The target was subunit F of a V-type ATP synthase from Bacillota, a small component of the enzyme's central stalk. The site comprised a set of hydrophobic strand residues bordered by helices and loops, and the binder was a nanobody, numbered here sequentially along its chain rather than by an antibody convention. All structures and effects on binding were computed predictions, not measurements.

Target sequence: MYKIAVIGDKDSILGFKALGVTTFPVTSAEAAAQTLRKLARERYGIVFITEQVAEPIAELIDELSTRLLPSVVLIPNNAGTLGLGMERIKRNVEKAVGADILFGKEGR

Starting nanobody: QVQLQESGGGLVQAGGSLRLSCAVSGISVSSANLYWYRQAPGKQRELVAIIIRVGITLYADSAKGRFTISRDNTKNTVYLQMDNLKPEDTAVYYCNAIRRMKSYWGQGTQVTVSS

Modelled complex:
């Protein structure tokens, strides 16, 4: 079973808490890198990271991109509320990586 | 050299459907995260949908329930199926790929939804 996390400034990641995704607010490149390395060791399947926070640690993200997991996904800062495709997540993640999201297409 | 080419835009009446395609060369769609963005006149470009390299999809609130992002790894193409279109969906739609922290953009395709 694989977990989903988001790293970013607290304002950009606030909506992810409502979806049950584990949030990691960070205020520095050092904290972002430390968090990302920790999540890579902890068998996270997907790690979303905001672009502003990702920029100064691009080298670390590039290094991790050679692995199957975690899938590190850049998202825009202040992208608004993003909903996961719950029907597709359940099917795809169970096939590829597994998911800890319990809700179907009705919500979170 | 990585290239992205959008197609499938056009004029459609409200309530109608369009399917956008993004043909990708130079990288595999299975190794990248793929995005659809749109930009209406006078507005900032906004994210519409993501398909990540493990096949999981994410949608903006404005697109949920109406749009579907998908990909075909054998054709190296990403799609955006747009249903129940509204005039506020009028915009230039761009596909975007990110691989190894490099970002690649297509030229865009115009979608116009008349009332």
């Amino acid at each position: 079973m694989y977990k989903i996390a988001v790293i970013g400034d607290k304002d950009s990641i606030l909506g992810f808490k409502a979806l049950g995704v584990t949030t990691f607010p960070v205020t520095s490149a050092e904290a972002a890198a430390q968090t990302l390395r920790k999540l890579a060791r902890e068998r996270y399947g997907i790690v979303f990271i905001t672009e502003q926070v990702a920029e100064p640690i691009a080298e670390l993200i590039d290094e991790l991109s050679t692995r199957l997991l975690p899938s590190v996904v850049l998202i825009p800062n202040n992208a608004g509320t993003l909903g996961l495709g719950m029907e597709r997540i359940k099917r795809n993640v169970e096939k590829a990586v597994g998911a800890d999201i319990l809700f179907g297409k009705e919500g979170r | 050299q990585v290239q992205l080419q959008e197609s499938g835009g056009g004029l459609v009446q409200a309530g109608g459907s369009l399917r956008l395609s993004c043909a990708v060369s130079g990288i595999s769609v299975s190794s990248a995260n793929l995005y659809w963005y749109r930009q209406a006149p006078g507005k900032q470009r906004e994210l519409v949908a993501i398909i990540i390299r493990v096949g999981i999809t994410l949608y903006a609130d404005s697109a949920k329930g109406r749009f579907t992002i998908s990909r075909d790894n054998t054709k190296n193409t990403v799609y955006l199926q747009m249903d129940n279109l509204k005039p506020e969906d009028t915009a230039v739609y761009y596909c975007n790929a990110i691989r190894r922290m490099k970002s690649y953009w297509g030229q865009g395709t115009q979608v116009t939804v008349s009332s």

In the starting model, the nanobody's CDR1 met the target strand carrying Val73 and Leu74. CDR2 covered target Ile46 and Phe48 and reached the neighbouring loops, while CDR3 lay against Leu74 and the helix bearing Asp62. Each mutant was compared with the parent sequence, meaning the best design up to that point. All substitutions were made in the nanobody.

For Ile50→Arg, Ile56→Phe and Ile98→Val together, predicted binding was much lower. In CDR2, Ile50 had grazed target Val73 and Ile75, and Ile56 had rested on Ile46 and Val93; Ile98 of CDR3 had lain against target Leu74. The mutant had no reliable pose. A charge among nonpolar groups may have been costly, but the three effects could not be separated.

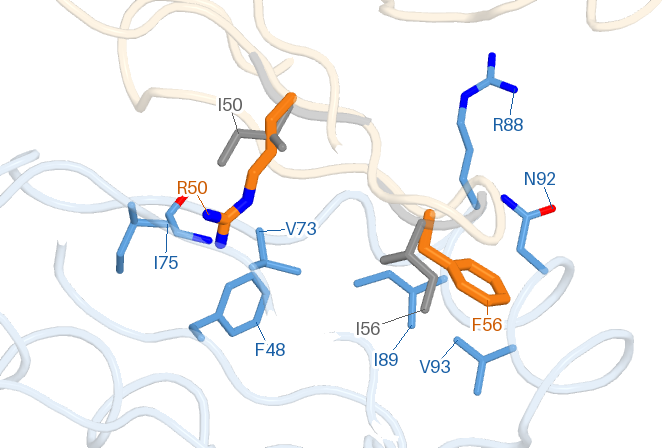
Ile56→Phe and Ile50→Arg, overlaid on the parent pose near target Phe48, Val73, Ile75 and Val93, with old side chains gray, new ones orange and target residues blue. These views use one predicted model apiece and draw its polar contacts as dashes; the description keeps to bonds found in a majority of the models.

Arg100→Asp, placed in the parent sequence, shifted predicted binding sharply for the worse. This CDR3 arginine had lain against target Asp62 and formed a salt bridge with it. Aspartate would replace that attraction with repulsion between like charges, a plausible reason why no dependable complex emerged.

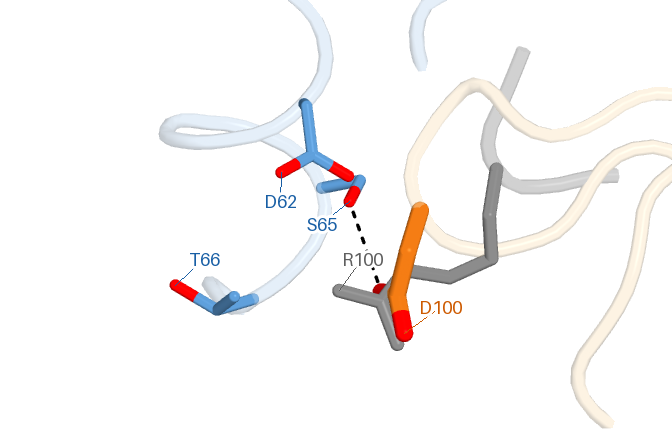
Arg100→Asp beside target Asp62, Ser65 and Thr66.

Predicted binding after Gly55→Lys, Leu58→Tyr and Tyr59→Lys, all in CDR2, was far worse than that of the parent. Gly55 had made no steady contact, Leu58 had nestled against target Phe48, Leu82 and Leu84, and Tyr59 had shared a backbone hydrogen bond with target Gly83. The mutant could not be placed with confidence, and no single substitution could be blamed.

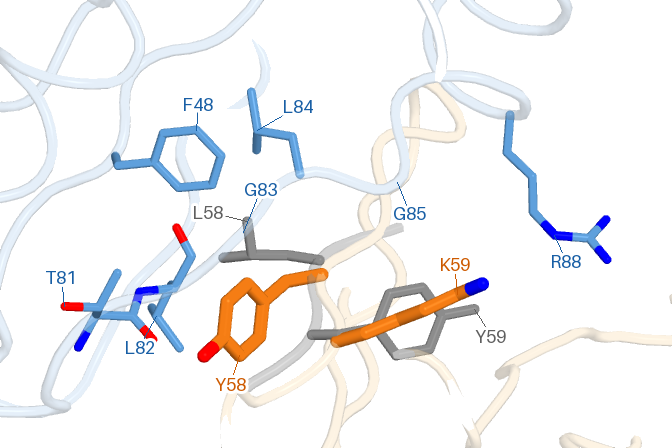
Leu58→Tyr and Tyr59→Lys, overlaid on the parent pose near target Phe48, Leu82, Gly83 and Leu84.

The mutant carrying Tyr35→Val, Gly55→Ser and Ile98→Arg, modelled with the target, seemed a much weaker binder. Tyr35 of CDR1 had both touched target Leu74 and hydrogen-bonded to its backbone. Valine could not make that side-chain bond, and Arg98 would bring a charge toward the same leucine. Either might have unsettled the pose, although a contribution from Ser55 was not excluded.

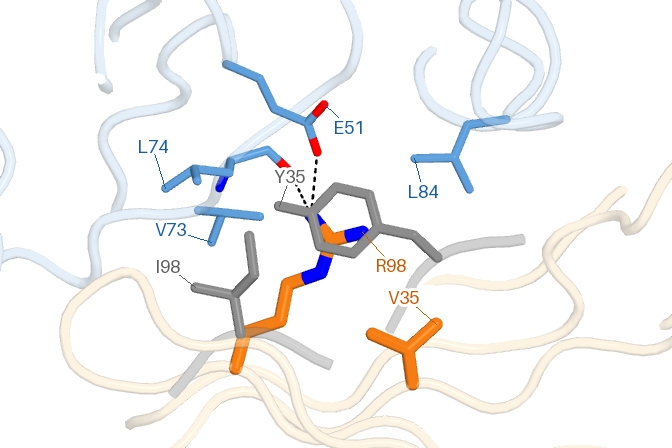
Ile98→Arg and Tyr35→Val near target Glu51, Val73 and Leu74.

With Tyr35→Leu alone, binding was predicted to deteriorate. The hydrogen bond and packing at target Leu74 both disappeared, and the nanobody adopted a different pose in which Leu35 merely brushed target Val73. Hydrophobicity was apparently insufficient without the reach of the ring and its hydroxyl group.

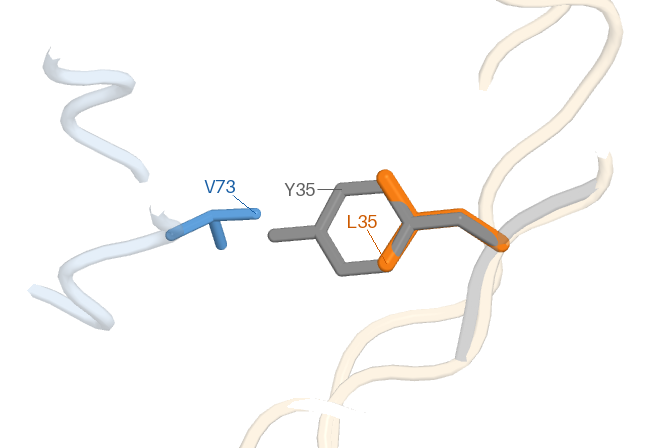
Tyr35→Leu near target Val73, with the parent overlaid on the mutant's pose.

For Ile52→Asn, Arg53→His and Leu58→Phe in CDR2, computed binding fell steeply. Ile52 had covered target Ile46 and Val73, and Arg53 had hydrogen-bonded to the backbone of target Arg67 and Leu68. Asparagine would put an amide on a nonpolar surface, and histidine lacks arginine's reach. With no trustworthy pose, these effects could not be distinguished from that of the ring at position 58.

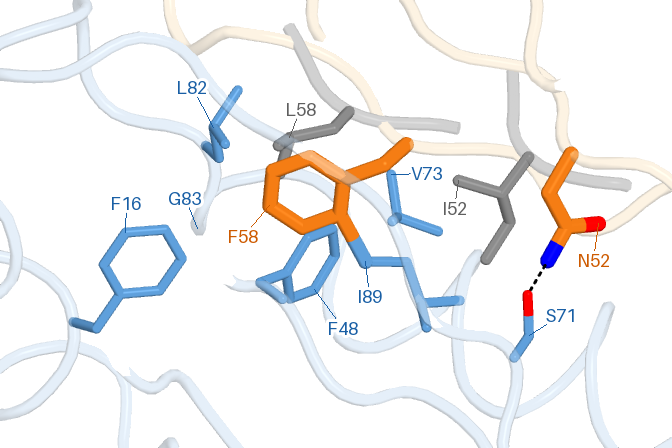
Leu58→Phe and Ile52→Asn near target Phe48, Ser71, Val73 and Leu82.

Introducing Gly55→Glu, Ile56→Tyr and Tyr59→Arg gave a strongly unfavorable shift in predicted binding. The packing of Ile56 on target Ile46 and Val93 and the backbone bond from Tyr59 to Gly83 gave way to an uncertain placement. Replacing glycine can restrict a loop even where it touches nothing, but the added bulk and charges were equally possible causes.

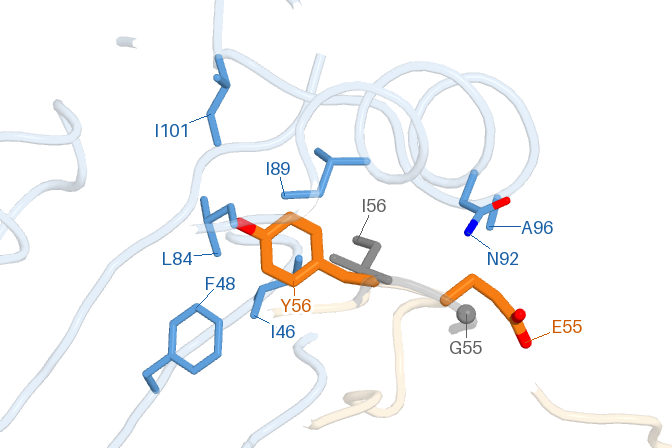
Ile56→Tyr and Gly55→Glu, overlaid on the parent pose near target Ile46, Phe48, Asn92 and Ala96.

Predicted binding after Thr57→Pro was on par with that of the parent. The CDR2 threonine had only skimmed target Leu84, whereas in a shifted pose the backbone of Pro57 accepted a hydrogen bond from target Asn92, and nanobody Met101 gained contact with Ala54. Meanwhile nanobody Asn33, Leu47 and Ile56 lost their packing on target Val73, Leu82 and Ile46, respectively. Gains and losses seemed to cancel, and the substitution was not retained.

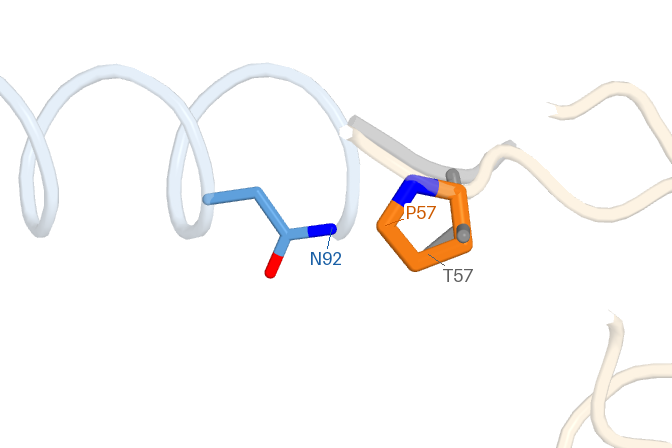
Thr57→Pro near target Asn92, with the parent overlaid on the mutant's pose.

The Arg100→Lys mutant appeared in the model to be a weaker binder. Although lysine preserved the positive charge, it scarcely reached target Asp62 and formed no salt bridge. The pose shifted, and the backbone bond between nanobody Tyr59 and target Gly83 was lost. The longer reach and broad guanidinium group of arginine probably mattered in addition to its charge.

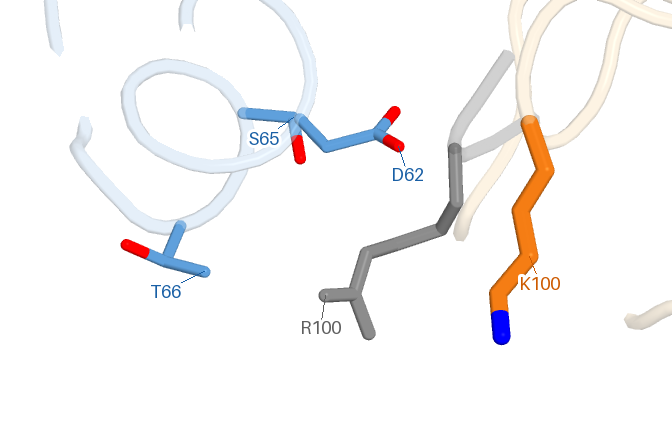
Arg100→Lys beside target Asp62, Ser65 and Thr66.

With Tyr35→Gly, predicted binding deteriorated severely. Glycine removed the whole side chain that had gripped target Leu74, and no credible pose remained. Together with the leucine mutant, this suggested that the tyrosine helped fix the nanobody's orientation on the strand.

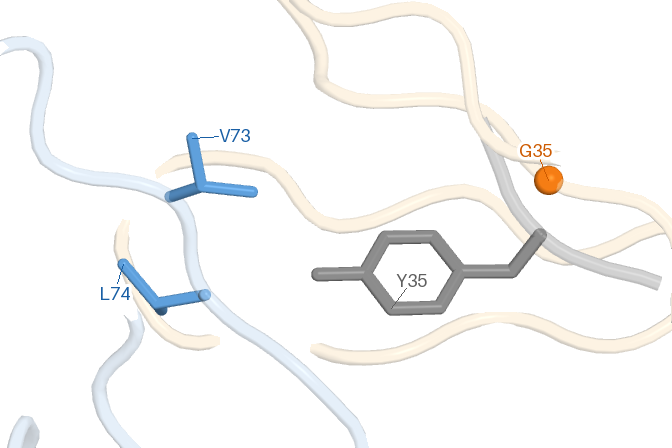
Tyr35→Gly near target Val73 and Leu74.

For Tyr35→His, Gly55→Glu and Leu58→Val, expected binding was much lower. Histidine is aromatic and can form hydrogen bonds, but may have been too short to reach the backbone of target Leu74. Valine likewise offered less surface than leucine to target Phe48, Leu82 and Leu84. The pose was unresolved, leaving these explanations and the role of Glu55 open.

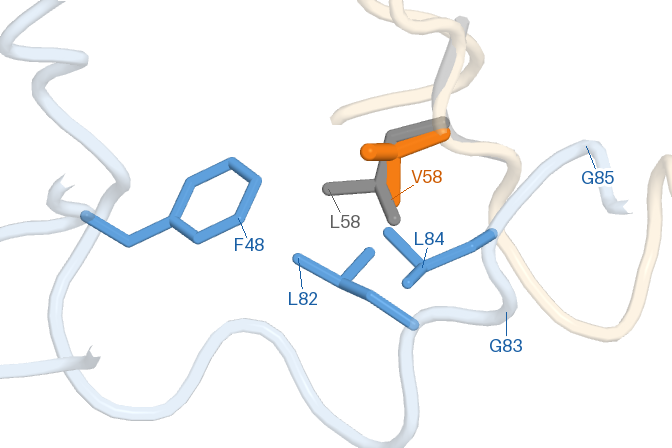
Leu58→Val, overlaid on the parent pose near target Phe48, Leu82 and Leu84.

Tyr59→Leu shifted predicted binding favorably. The hydrogen bond to target Gly83 survived, as was reasonable for a bond between backbones. Nanobody Asp61 gained a hydrogen bond to the backbone of the same glycine, while Asn33 lost its packing on target Val73. The benefit may therefore have been indirect, since leucine itself added no contact. This mutant became the parent sequence.

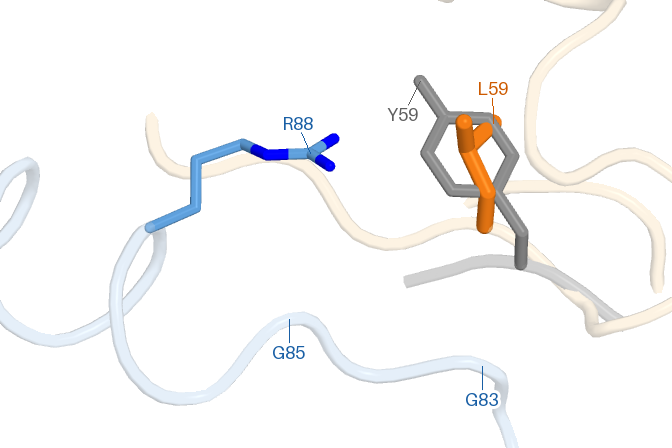
Tyr59→Leu near target Gly83, Gly85 and Arg88.

After Tyr35→Lys, Ile50→Phe and Arg53→Tyr, predicted binding was far worse than that of the new parent. Tyr35 had held target Leu74, Ile50 had lightly touched Val73, Ile75 and Leu82, and Arg53 had bonded to the backbone of Arg67. No convincing complex was found. Loss of the tyrosine was a likely contributor, though it was not isolated here.

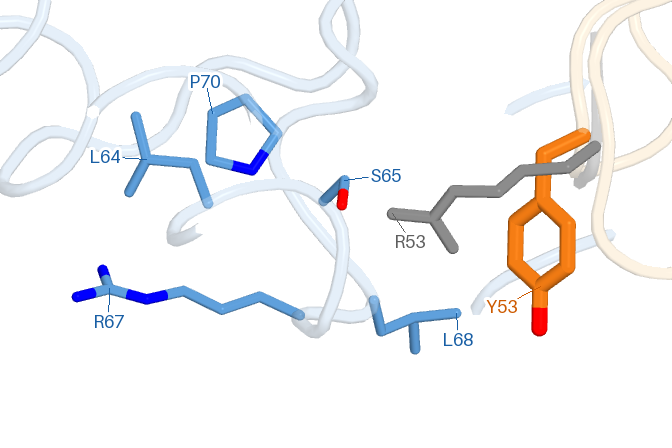
Arg53→Tyr, overlaid on the parent pose near target Ser65, Arg67 and Leu68.

Modelled against the target, the Ile50→Trp mutant seemed a far weaker binder. The light contacts of isoleucine with target Val73, Ile75 and Leu82 might have suggested room to spare, yet tryptophan left the nanobody without a well-defined pose. The space was probably too confined for a rigid indole ring.

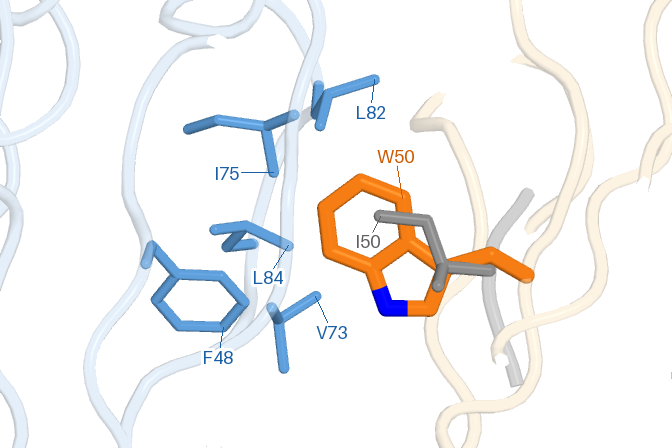
Ile50→Trp among target Phe48, Val73, Ile75 and Leu82.

With Tyr35→Ser, Val54→Gly and Arg100→Ile, computed binding deteriorated greatly. Serine's hydroxyl sits much closer to the main chain than tyrosine's, and isoleucine cannot form a salt bridge with target Asp62. Val54 of CDR2 had only brushed target Leu68, Ser71 and Ala96. The uncertain pose was consistent with the loss of the anchors at positions 35 and 100, although their shares were unknown.

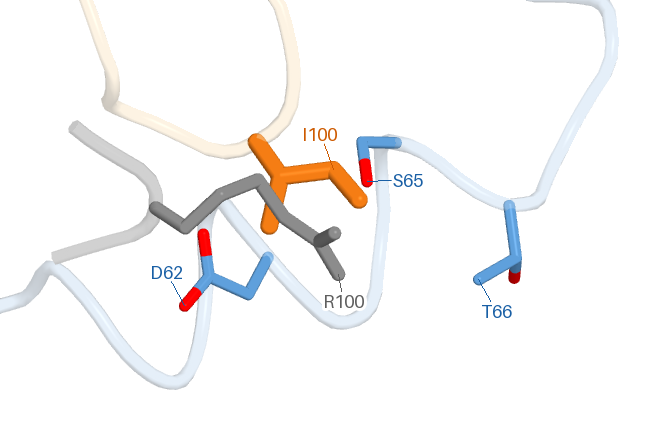
Arg100→Ile beside target Asp62, Ser65 and Thr66.

For Asn33→Thr, Val54→Ile and Leu59→Tyr, predicted binding was higher. In CDR1, Thr33 gave up the asparagine's hydrogen bond to the backbone of target Val72 and only grazed Val73. Ile54 lightly touched the target's Ser71, Ala96 and Asp100, and the restored Tyr59 kept the backbone bond to Gly83. Elsewhere, nanobody Tyr37 settled on target Pro76 and Ile50 on Leu82. Closer nonpolar packing may explain the gain, but no one substitution could be credited. All three were carried into the new parent.

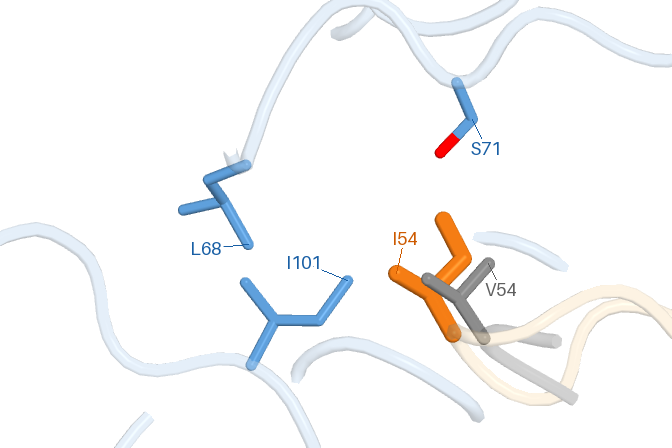
Val54→Ile near target Leu68, Ser71 and Ile101.

Leu58→Phe, made alone in this parent, moved predicted binding in a favorable direction. Leucine had by then been resting only on target Phe48, whereas phenylalanine spanned Ile46, Phe48 and Leu84. Nanobody Ile56 moved from target Asn92 and Val93 to Tyr2, and Asp61 lost its bond to Gly83. The broader ring presumably filled the hydrophobic patch well enough to outweigh those losses, and it was retained. Its earlier poor showing thus probably reflected the accompanying Asn52 and His53, or the different parent.

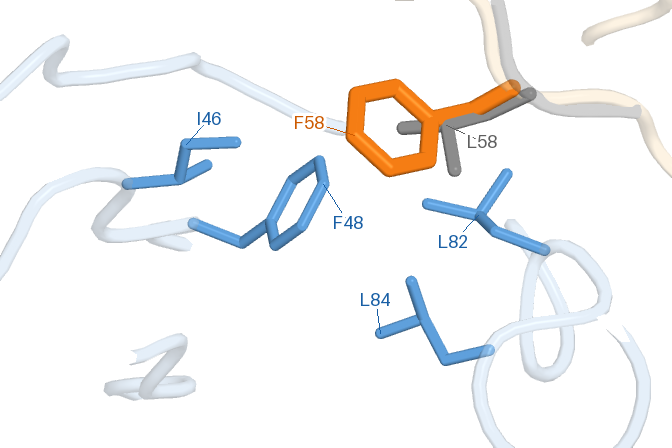
Leu58→Phe among target Ile46, Phe48, Leu82 and Leu84.

Predicted binding after Ile50→Thr, Ile52→Val and Ile56→Leu was far below that of the parent. These isoleucines had lain on target Val73 and Leu82, on Ile46 and Val73, and on Tyr2, respectively. The mutant could not be positioned reliably. Modest changes in polarity, size and branching may together have loosened the CDR2 surface, but none was tested alone.

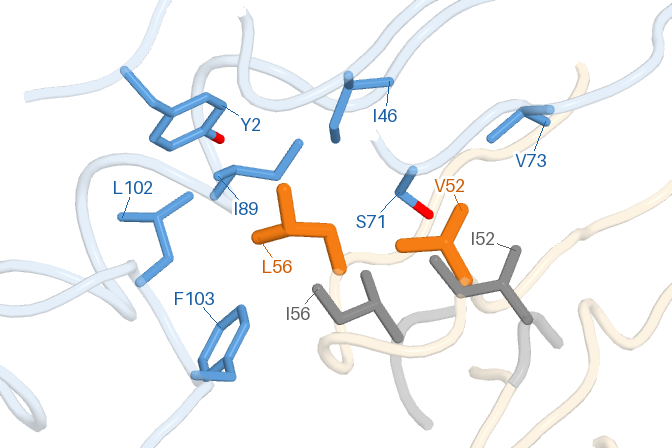
Ile56→Leu and Ile52→Val near target Tyr2, Ile46, Ser71 and Val73.

The best design overall therefore carried Asn33→Thr, Val54→Ile and Leu58→Phe, with position 59 back at its original tyrosine. It was predicted to bind far better than the starting nanobody, and its interface was modelled with confidence.

Final nanobody: QVQLQESGGGLVQAGGSLRLSCAVSGISVSSATLYWYRQAPGKQRELVAIIIRIGITFYADSAKGRFTISRDNTKNTVYLQMDNLKPEDTAVYYCNAIRRMKSYWGQGTQVTVSS

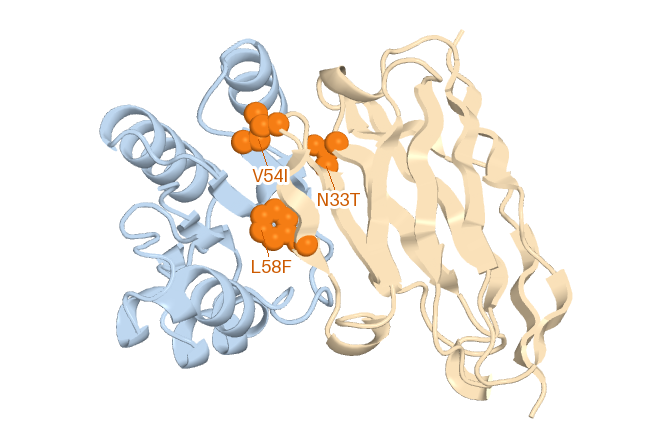
The final complex, with the target pale blue, the nanobody pale orange and the side chains that differ from the start shown as orange spheres.

The predictions favored a closely fitted hydrophobic surface held by specific polar anchors. The clearest anchors were nanobody Tyr35, whose ring and hydroxyl engaged target Leu74, and Arg100, paired with target Asp62. In CDR2, the models favored phenylalanine at position 58, over target Ile46, Phe48 and Leu84. Isoleucines at 50 and 52 covered target Val73 and its surroundings, those at 54 and 56 met Tyr2, and Arg53 bonded to the backbone of Ser65 and Arg67. In CDR3, Ile98 and Met101 lay on target Leu74, with the methionine also reaching Ala58, Ile61 and Asp62. Framework Tyr37 and Leu47 covered target Pro76, and Gln44 bonded to Asn78. Position 59 accepted either tyrosine or leucine.

The models argued against replacing Tyr35, against lysine or an acid in place of Arg100, and against tryptophan at position 50. Charged or polar residues on the hydrophobic face and replacements of Gly55 also fared poorly, but only in combined mutants, so those cautions were less certain.